# Recognizing the loops of a CoA-binding domain with a nanobody

A surface that mixes charged groups, exposed backbone and nonpolar side chains poses a chemical problem: a binder has to cover the greasy parts while compensating polar groups for the water they lose. The target here, a CoA-binding domain-containing protein from Bacteroidota, offered such a site to a nanobody (VHH). All structures described, and all gains, losses and neutral effects, were computational estimates rather than measurements.

Target sequence: MKKTTLVIGASLNESRYSNKAIRLLVENEINTLAIGIKEGEVSDVHICVEKELFENIDTVTLYINPIIQKGYYDYILSLKPVRVIFNPGTENNEFIEILKSNNILVEEACTLVLLSTNQYN

Starting nanobody: EVQLVESGGGVVQPGRSLRLSCAASGFTLGGYGMHWVRQAPGKGLEWIGNIDPLGELDYNPSLKSLVTISRDDSTNTLYLQMNSLRAEDTAIYYCAREDQGDGDDKTGLEYLTSWGKGTLVTVSS

The predicted pose of the binder on its target:
């Protein structure tokens, strides 16, 4: 059973890191789901604009800043992911402490680098 | 505190080469997309190129043959090598950091949220 990654802050703009991350996740045959502010598709991954009740999320990778993250705390906790990745510029000590107190692994890293160096799994 | 400090500017003769440096502090430079941008007198900002966390380079097509971007992770420093300089290359040169967390509501140079103060390059005979 393949592990599922949810990308939060997904972008249709090919120059943005969240767009590059979706494409690289798909290239690495990782089940990929996405939430962003504009509905669309990236490498056949649909970008949802609502906080969908996804099941079996292993990893949430964040492409939203700490201010926007405040609206996602309860949602992300409800997904019960194994890991949350804070990409460069998204680090949030408040949320990191919340995640750790709920036994969720925290990784401060660039998802593209993890995928490209075989360190994602 | 995030800081970017450009250096290496000055007066240089046409046809010569120049290497600019951008010293980063308060963050690890290699984790971010890092950009060079310039502004000639009386003109708008012109994007030169970038290096991403994977080391991949992208350049303004009009400048690609004249410039090379590199970084040294051990010194947390970004570089711009410029060759065959011309009078029209006279400008203030900036380095800037690209955030990964702003979503889809910005375009172009708006993603560059942390900028240095710039270094002046004057190409003059």
């Amino acid at each position: 059973m393949k592990k599922t990654t949810l990308v939060i802050g997904a972008s249709l703009n090919e120059s943005r890191y969240s767009n590059k991350a979706i494409r690289l996740l798909v290239e690495n045959e990782i089940n990929t789901l996405a939430i962003g502010i504009k509905e669309g598709e990236v490498s056949d991954v649909h970008i949802c604009v609502e906080k969908e009740l996804f099941e079996n999320i292993d990893t949430v990778t964040l492409y939203i800043n700490p201010i926007i993250q405040k609206g996602y705390y309860d949602y992300i906790l409800s997904l019960k992911p194994v890991r949350v990745i804070f990409n460069p510029g998204t680090e949030n000590n408040e949320f990191i402490e919340i995640l750790k107190s709920n036994n969720i692994l925290v990784e401060e890293a660039c998802t593209l680098v993890l995928l490209s160096t075989n360190q994602y799994n | 505190e995030v800081q970017l400090v450009e250096s290496g500017g000055g007066v240089v003769q046409p046809g010569r080469s120049l290497r600019l440096s951008c010293a980063a502090s308060g963050f690890t430079l290699g984790g971010y997309g890092m950009h060079w941008v310039r502004q000639a007198p009386g003109k708008g900002l012109e994007w030169i190129g970038n290096i991403d966390p994977l080391g991949e380079l992208d350049y303004n097509p009009s400048l690609k043959s004249l410039v090379t971007i590199s970084r040294d992770d051990s010194t947390n420093t970004l570089y711009l090598q410029m060759n065959s300089l011309r009078a029209e290359d006279t400008a203030i040169y900036y380095c800037a950091r690209e955030d990964q967390g702003d979503g889809d509501d910005k375009t172009g140079l708006e993603y560059l949220t942390s900028w240095g103060k710039g270094t002046l390059v004057t190409v003059s005979s």

Numbering is sequential along each chain and follows no antibody scheme. Each variant was built from and compared with the template, the best design up to that point.

## CDR2 and the surroundings of target Tyr17

The first variant, p.Pro53Ile/p.Gly101Leu, altered two binder loops. Pro53 in CDR2 had rested against target Tyr17 and Cys110, while Gly101 in CDR3 shared a backbone hydrogen bond with target Asn65. Calculations indicated that the pair disfavored complex formation. No reliable pose emerged. Proline and glycine both have unusual backbone preferences, so either replacement could have reshaped a loop.

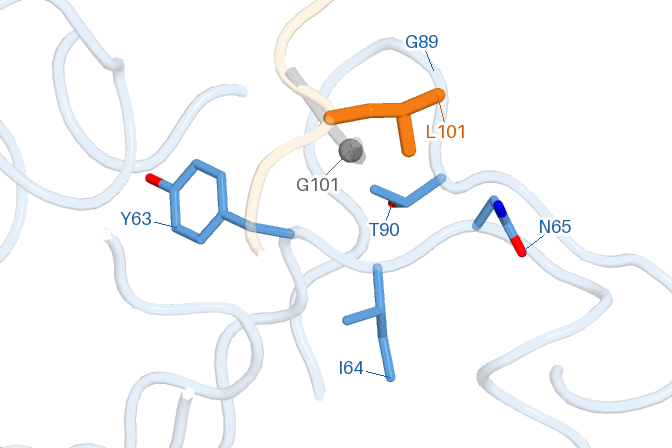
The p.Gly101Leu change, with the old residue gray, the new one orange, and target residues including Tyr63 and Asn65 blue. In every panel, a dashed line is a polar contact in that particular model; some don't hold up in repeat predictions, and the text doesn't count them.

In p.Pro53Asn/p.Asp99Thr/p.Gly103Arg, the same proline was replaced along with Asp99, whose backbone bonded to target Arg16, and Gly103, which grazed target Arg16 and Tyr63. With these changes, modelled binding appeared greatly diminished. The placement was uncertain, although a more positive CDR3 might have been unwelcome beside the target arginine.

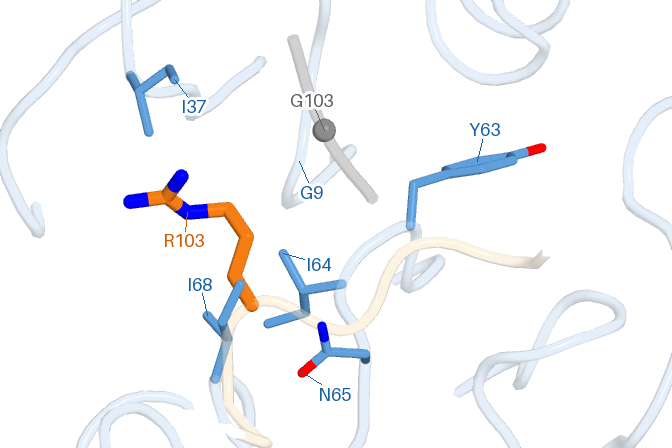
The p.Gly103Arg change, overlaid on the template pose near target Ile37, Tyr63 and Ile68.

The single change p.Asp52Ile replaced a CDR2 aspartate lying against target Tyr17. Predicted affinity fell sharply, and the nanobody could not be positioned with confidence. A hydrophobic group might seem a natural neighbor for an aromatic ring, but the carboxylate may have been supporting the shape of the turn.

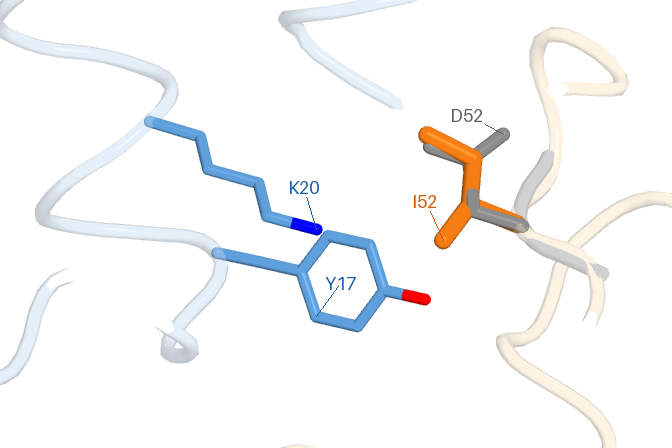
The p.Asp52Ile change, overlaid on the template pose beside target Tyr17 and Lys20.

Binder Leu54 had covered Leu112 and Val113 on a target helix. It was changed in p.Leu54Gly/p.Asp99Glu/p.Gly103Tyr, together with the two CDR3 positions near target Arg16. The calculations indicated that this combination strongly disfavored association, leaving no dependable structure. Glycine could not supply leucine's nonpolar surface, a plausible cost that was inseparable from the other changes.

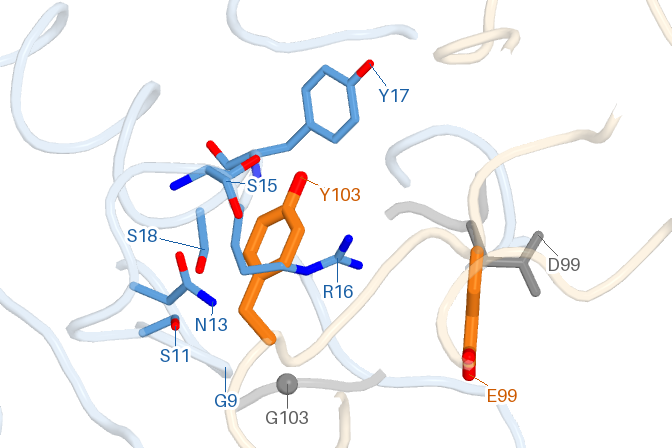
The p.Gly103Tyr and p.Asp99Glu changes, overlaid on the template pose near target Ser11, Arg16 and Tyr17.

The variant p.Asp52Ser/p.Leu54Arg/p.Lys106Arg altered the CDR2 contacts with target Tyr17 and the helix, plus a CDR3 lysine that had no steady partner. In their presence, computed binding appeared much weaker. The new contacts were unresolved; losing Asp52 and bringing a charge to the nonpolar helix patch were both possible causes.

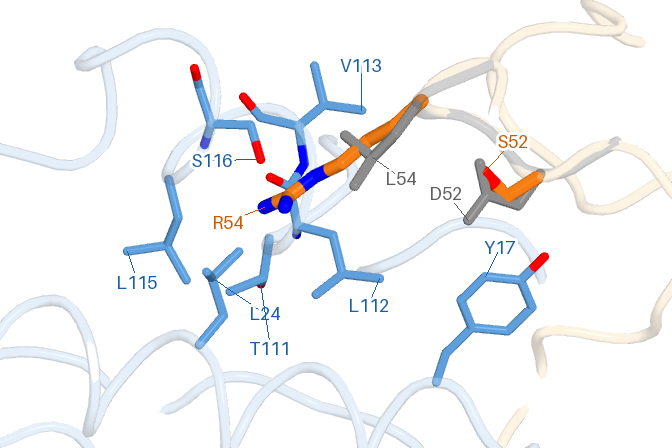
The p.Leu54Arg and p.Asp52Ser changes, overlaid on the template pose near target Tyr17, Leu112 and Val113.

In p.Asp52Thr/p.Leu54Tyr/p.Tyr111Trp, those CDR2 positions changed alongside binder Tyr111, which had leaned on target Arg16. Predicted affinity dropped steeply, with no trustworthy pose. The larger rings may have fitted poorly, though removal of Asp52 could have been enough.

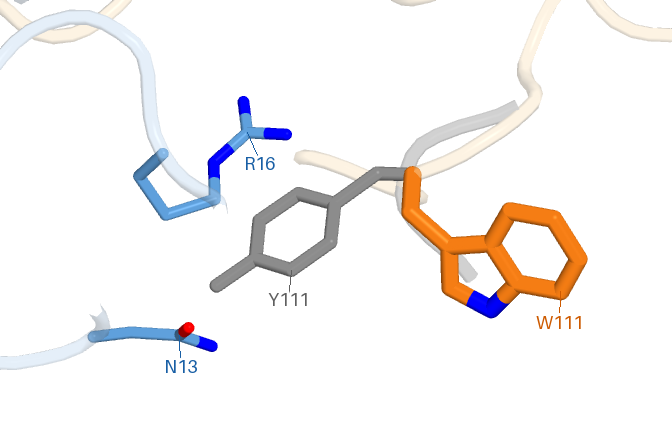
The p.Tyr111Trp change, overlaid on the template pose beside target Asn13 and Arg16.

The pair p.Tyr32Val/p.Asp52Phe removed a CDR1 ring resting on target Pro88 and introduced one at the position facing target Tyr17. According to the calculations, it disfavored the complex. The geometry remained unsettled, but the result fitted the idea that Asp52 did more than fill space.

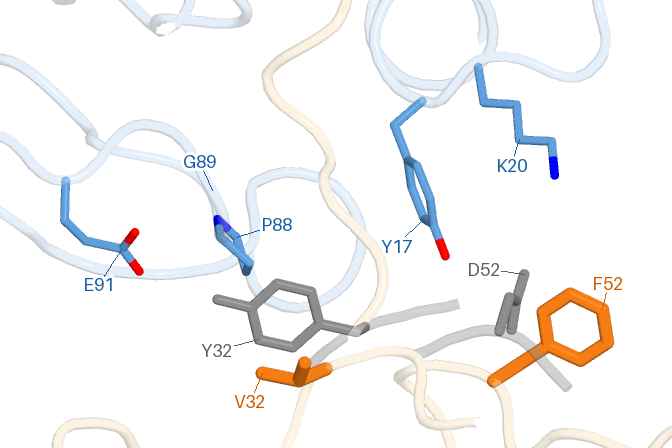
The p.Tyr32Val and p.Asp52Phe changes, with target Tyr17, Lys20 and Pro88.

Taken alone, p.Pro53Val exchanged the proline touching target Tyr17 and Cys110 for a similarly sized nonpolar residue. Modelled binding appeared essentially unaffected. Valine kept both contacts, added a backbone hydrogen bond to Tyr17 and reached target Leu112 and Val113, while binder Leu54 lost its hold on Val113. Packing seemed to have been redistributed without net benefit, and the starting design remained the template.

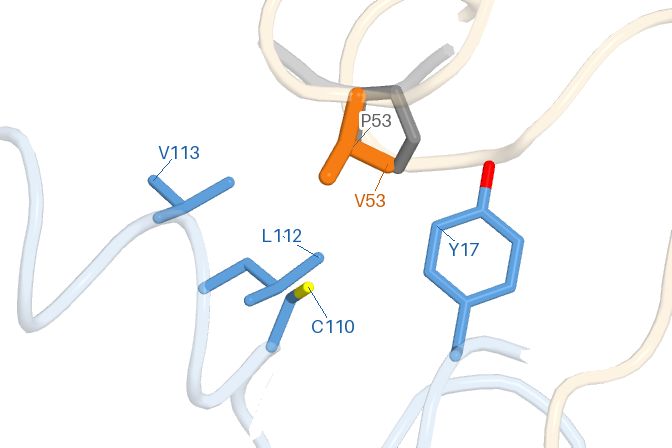
The p.Pro53Val change among target Tyr17, Cys110, Leu112 and Val113.

## CDR3 between target Ile37 and Arg16

The changes p.Gly103Asp/p.Asp105Glu lay at the interface's edge, where binder Gly103 brushed target Arg16 and Tyr63, and binder Asp105 brushed target Ile37. Predicted affinity went up, and this variant became the template. Both new residues only skimmed Ile37, with Asp103 also grazing target Ile68, so their own contacts explained little. Elsewhere, binder Glu98 gained a hydrogen bond to target Tyr17, suggesting an indirect adjustment of the loop.

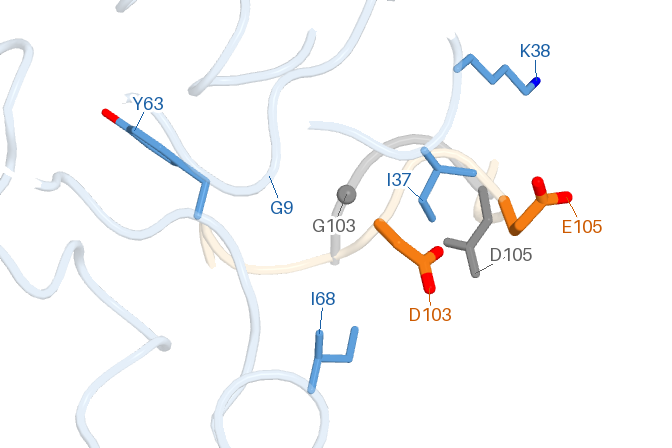
The p.Gly103Asp and p.Asp105Glu changes near target Ile37, Lys38 and Ile68.

Next, p.Glu105Asp/p.Tyr111Gly shortened the acid near target Ile37 and removed the ring lying against target Arg16. Calculations indicated that complex formation was disfavored. Asp105 kept the same marginal contact, whereas Gly111 had no lasting partner. Aromatic rings pack well against arginine, making that loss the likelier explanation, though neither change was tested alone.

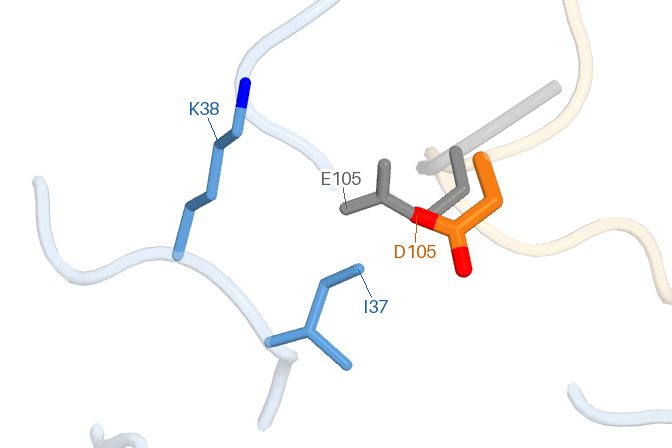
The p.Glu105Asp change beside target Ile37 and Lys38.

The variant p.Gly31Glu/p.Pro53Thr/p.Tyr111Ser altered a CDR1 glycine grazing target Pro88, the proline on target Tyr17 and Cys110, and the tyrosine on target Arg16. With these in place, computed binding appeared diminished. Glu31 made only glancing contacts, Thr53 retained proline's partners, and binder Asp52 gained packing against Tyr17. Ser111 scarcely reached Arg16, however, and binder Glu98 lost both its salt bridge to that arginine and its hydrogen bond to Tyr17. The binder's tyrosine may have helped organize this polar cluster.

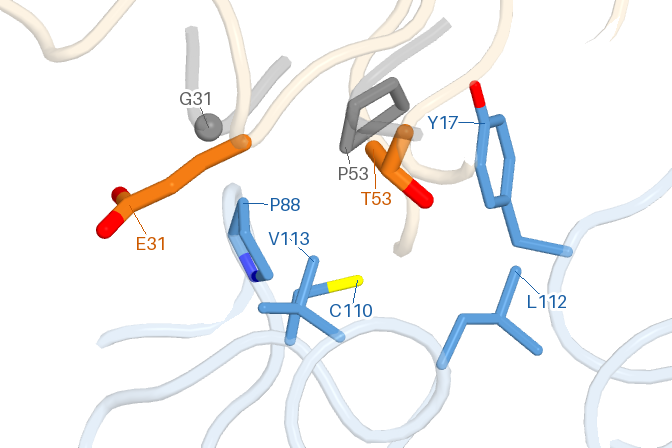
The p.Pro53Thr and p.Gly31Glu changes, with target Tyr17, Pro88 and Cys110.

In p.Glu105Asp/p.Leu112Phe, the acid skimming target Ile37 was shortened and the binder's own Leu112, which had no steady target contact, was enlarged. Predicted affinity went far down, and no convincing pose was found. The contacts offered no explanation, although phenylalanine might have disturbed the base of CDR3.

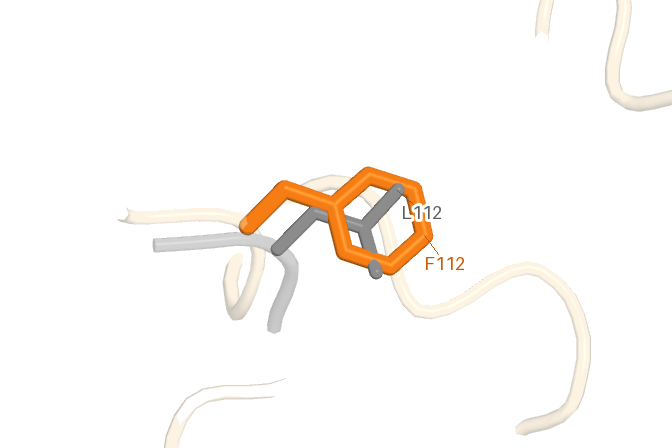
The binder's p.Leu112Phe change, overlaid on the template pose, with no target residue near enough to draw.

## The middle of CDR3 and the loop around target Ile64

The single change p.Asp103Met put a flexible, nonpolar side chain where aspartate had only grazed target Ile37 and Ile68. The calculations indicated that it favored complex formation, and it was carried into the template. Met103 nestled against target Gly36, Ile37, Ile64, Ile68 and Tyr72. Covering this hydrophobic patch probably outweighed the loss of the hydrogen bond between binder Glu98 and target Tyr17.

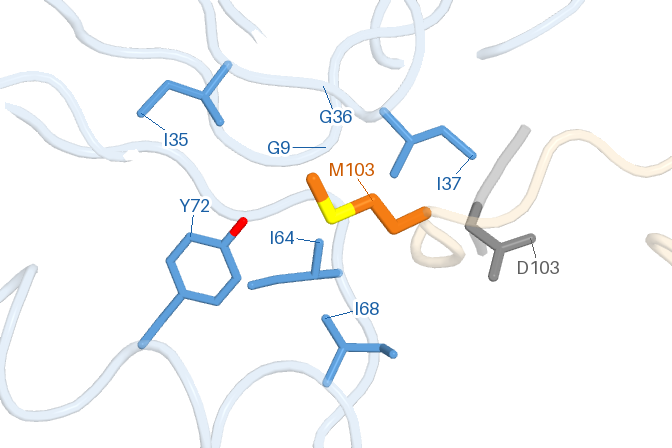
The p.Asp103Met change among target Ile37, Ile64, Ile68 and Tyr72.

The variant p.Pro53Ala/p.Asp99Lys/p.Asp102Thr altered the proline on target Tyr17 and Cys110, along with two CDR3 acids. Asp99 had touched target Gly89 and bonded through its backbone to target Arg16, while Asp102 shared a backbone hydrogen bond with target Tyr63. Modelled binding appeared severely reduced, without a credible pose. Removing two negative charges and adding a positive one may have spoiled the attraction to Arg16.

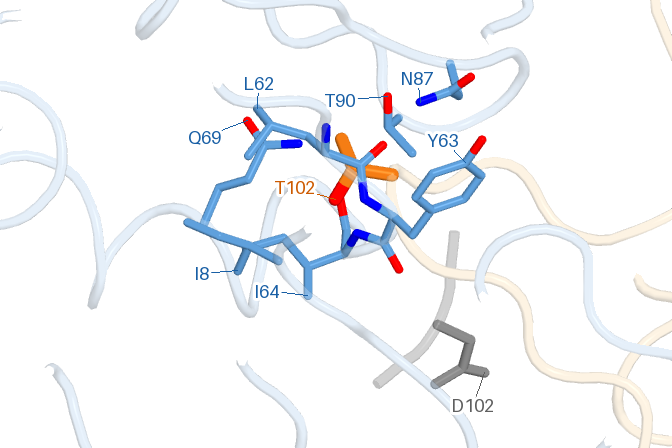
The p.Asp102Thr change, overlaid on the template pose near target Leu62, Tyr63 and Ile64.

With p.Met103Asp/p.Thr107Glu, the methionine on the hydrophobic patch reverted to aspartate, and a binder threonine lacking steady contacts became acidic. Predicted affinity fell greatly. Neither new acid engaged the target, although binder Asp104 gained a hydrogen bond to target Ser11 and contact with target Ile37. The lost methionine packing was probably left uncompensated, but Glu107 may also have contributed.

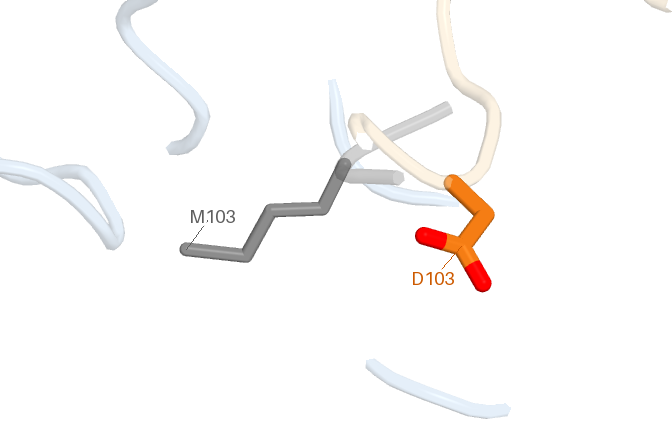
The p.Met103Asp change, with the old binder overlaid on the new pose and no target residue near enough to draw.

The variant p.Gly31Leu/p.Gly101Tyr/p.Met103Asp combined the same reversion with side chains at two binder glycines. Gly31 had lightly touched target Pro88, and Gly101 had skimmed target Tyr63, Ile64, Asn65, Pro88 and Thr90. Calculations indicated that the combination favored the complex, and it became the template. Leu31 settled on Pro88, Tyr101 lay against target Tyr63, Ile64, Asn65, Gly89 and Thr90, and Asp103 had no steady partner.

Elsewhere, binder Asp102 gained contacts with target Ser11 and Arg16 and a hydrogen bond to the backbone of target Ser18. Binder Asp99 lost its bond to Arg16, and binder Gln100 its contact with target Asn87. The new packing and rearranged polar contacts may together have repaid the loss of methionine, but no single change could be credited.

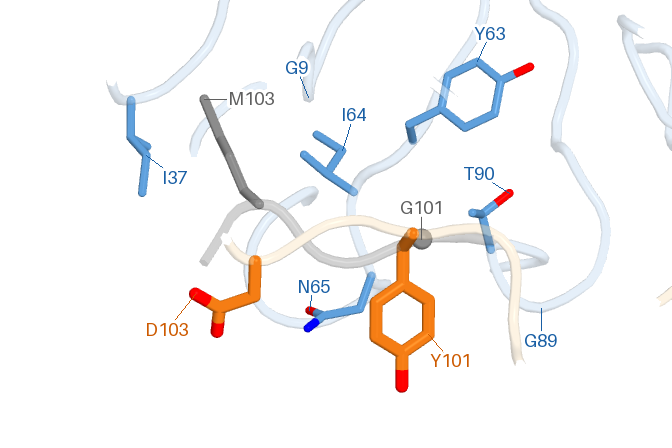
The p.Gly101Tyr and p.Met103Asp changes, with target Ile37, Tyr63, Asn65 and Thr90.

## The interface as a whole

The best design was p.Gly31Leu/p.Gly101Tyr/p.Gly103Asp/p.Asp105Glu relative to the start. It had a confidently modelled interface and was predicted to bind far better than the original nanobody.

Final sequence: EVQLVESGGGVVQPGRSLRLSCAASGFTLGLYGMHWVRQAPGKGLEWIGNIDPLGELDYNPSLKSLVTISRDDSTNTLYLQMNSLRAEDTAIYYCAREDQYDDDEKTGLEYLTSWGKGTLVTVSS

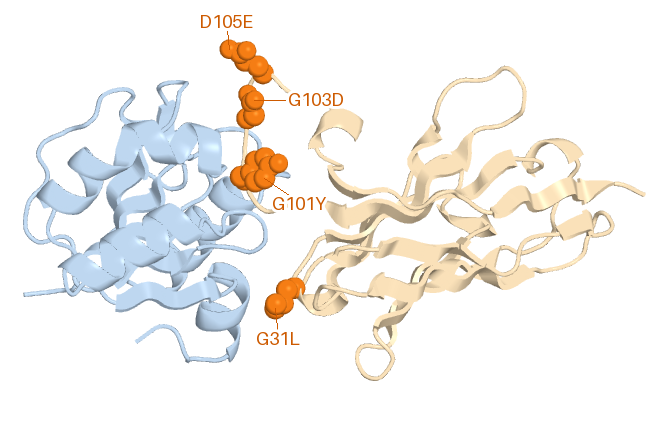
The final complex, with the target pale blue, the binder pale orange and side chains differing from the start as orange spheres.

The predictions favored keeping binder Asp52, a compact nonpolar residue at 53 against target Tyr17, and leucine at 54 on the target helix. Around target Arg16, they favored the binder acids Glu98 and Asp102 as salt-bridge partners, with Tyr111 alongside. Binder Gly33, Gln100 and Asp104 supplied hydrogen bonds but were never varied.

Added packing was favored in two forms: methionine at 103 on the target's isoleucine patch, or, in the best design, Leu31 beside Tyr32 on target Pro88 together with Tyr101 across the target loops and acids at 103 and 105. The predictions argued against replacing Asp52 and, on the weaker evidence of combined changes, against altering Leu54, removing the ring at 111 or trading CDR3 acids for positive charge.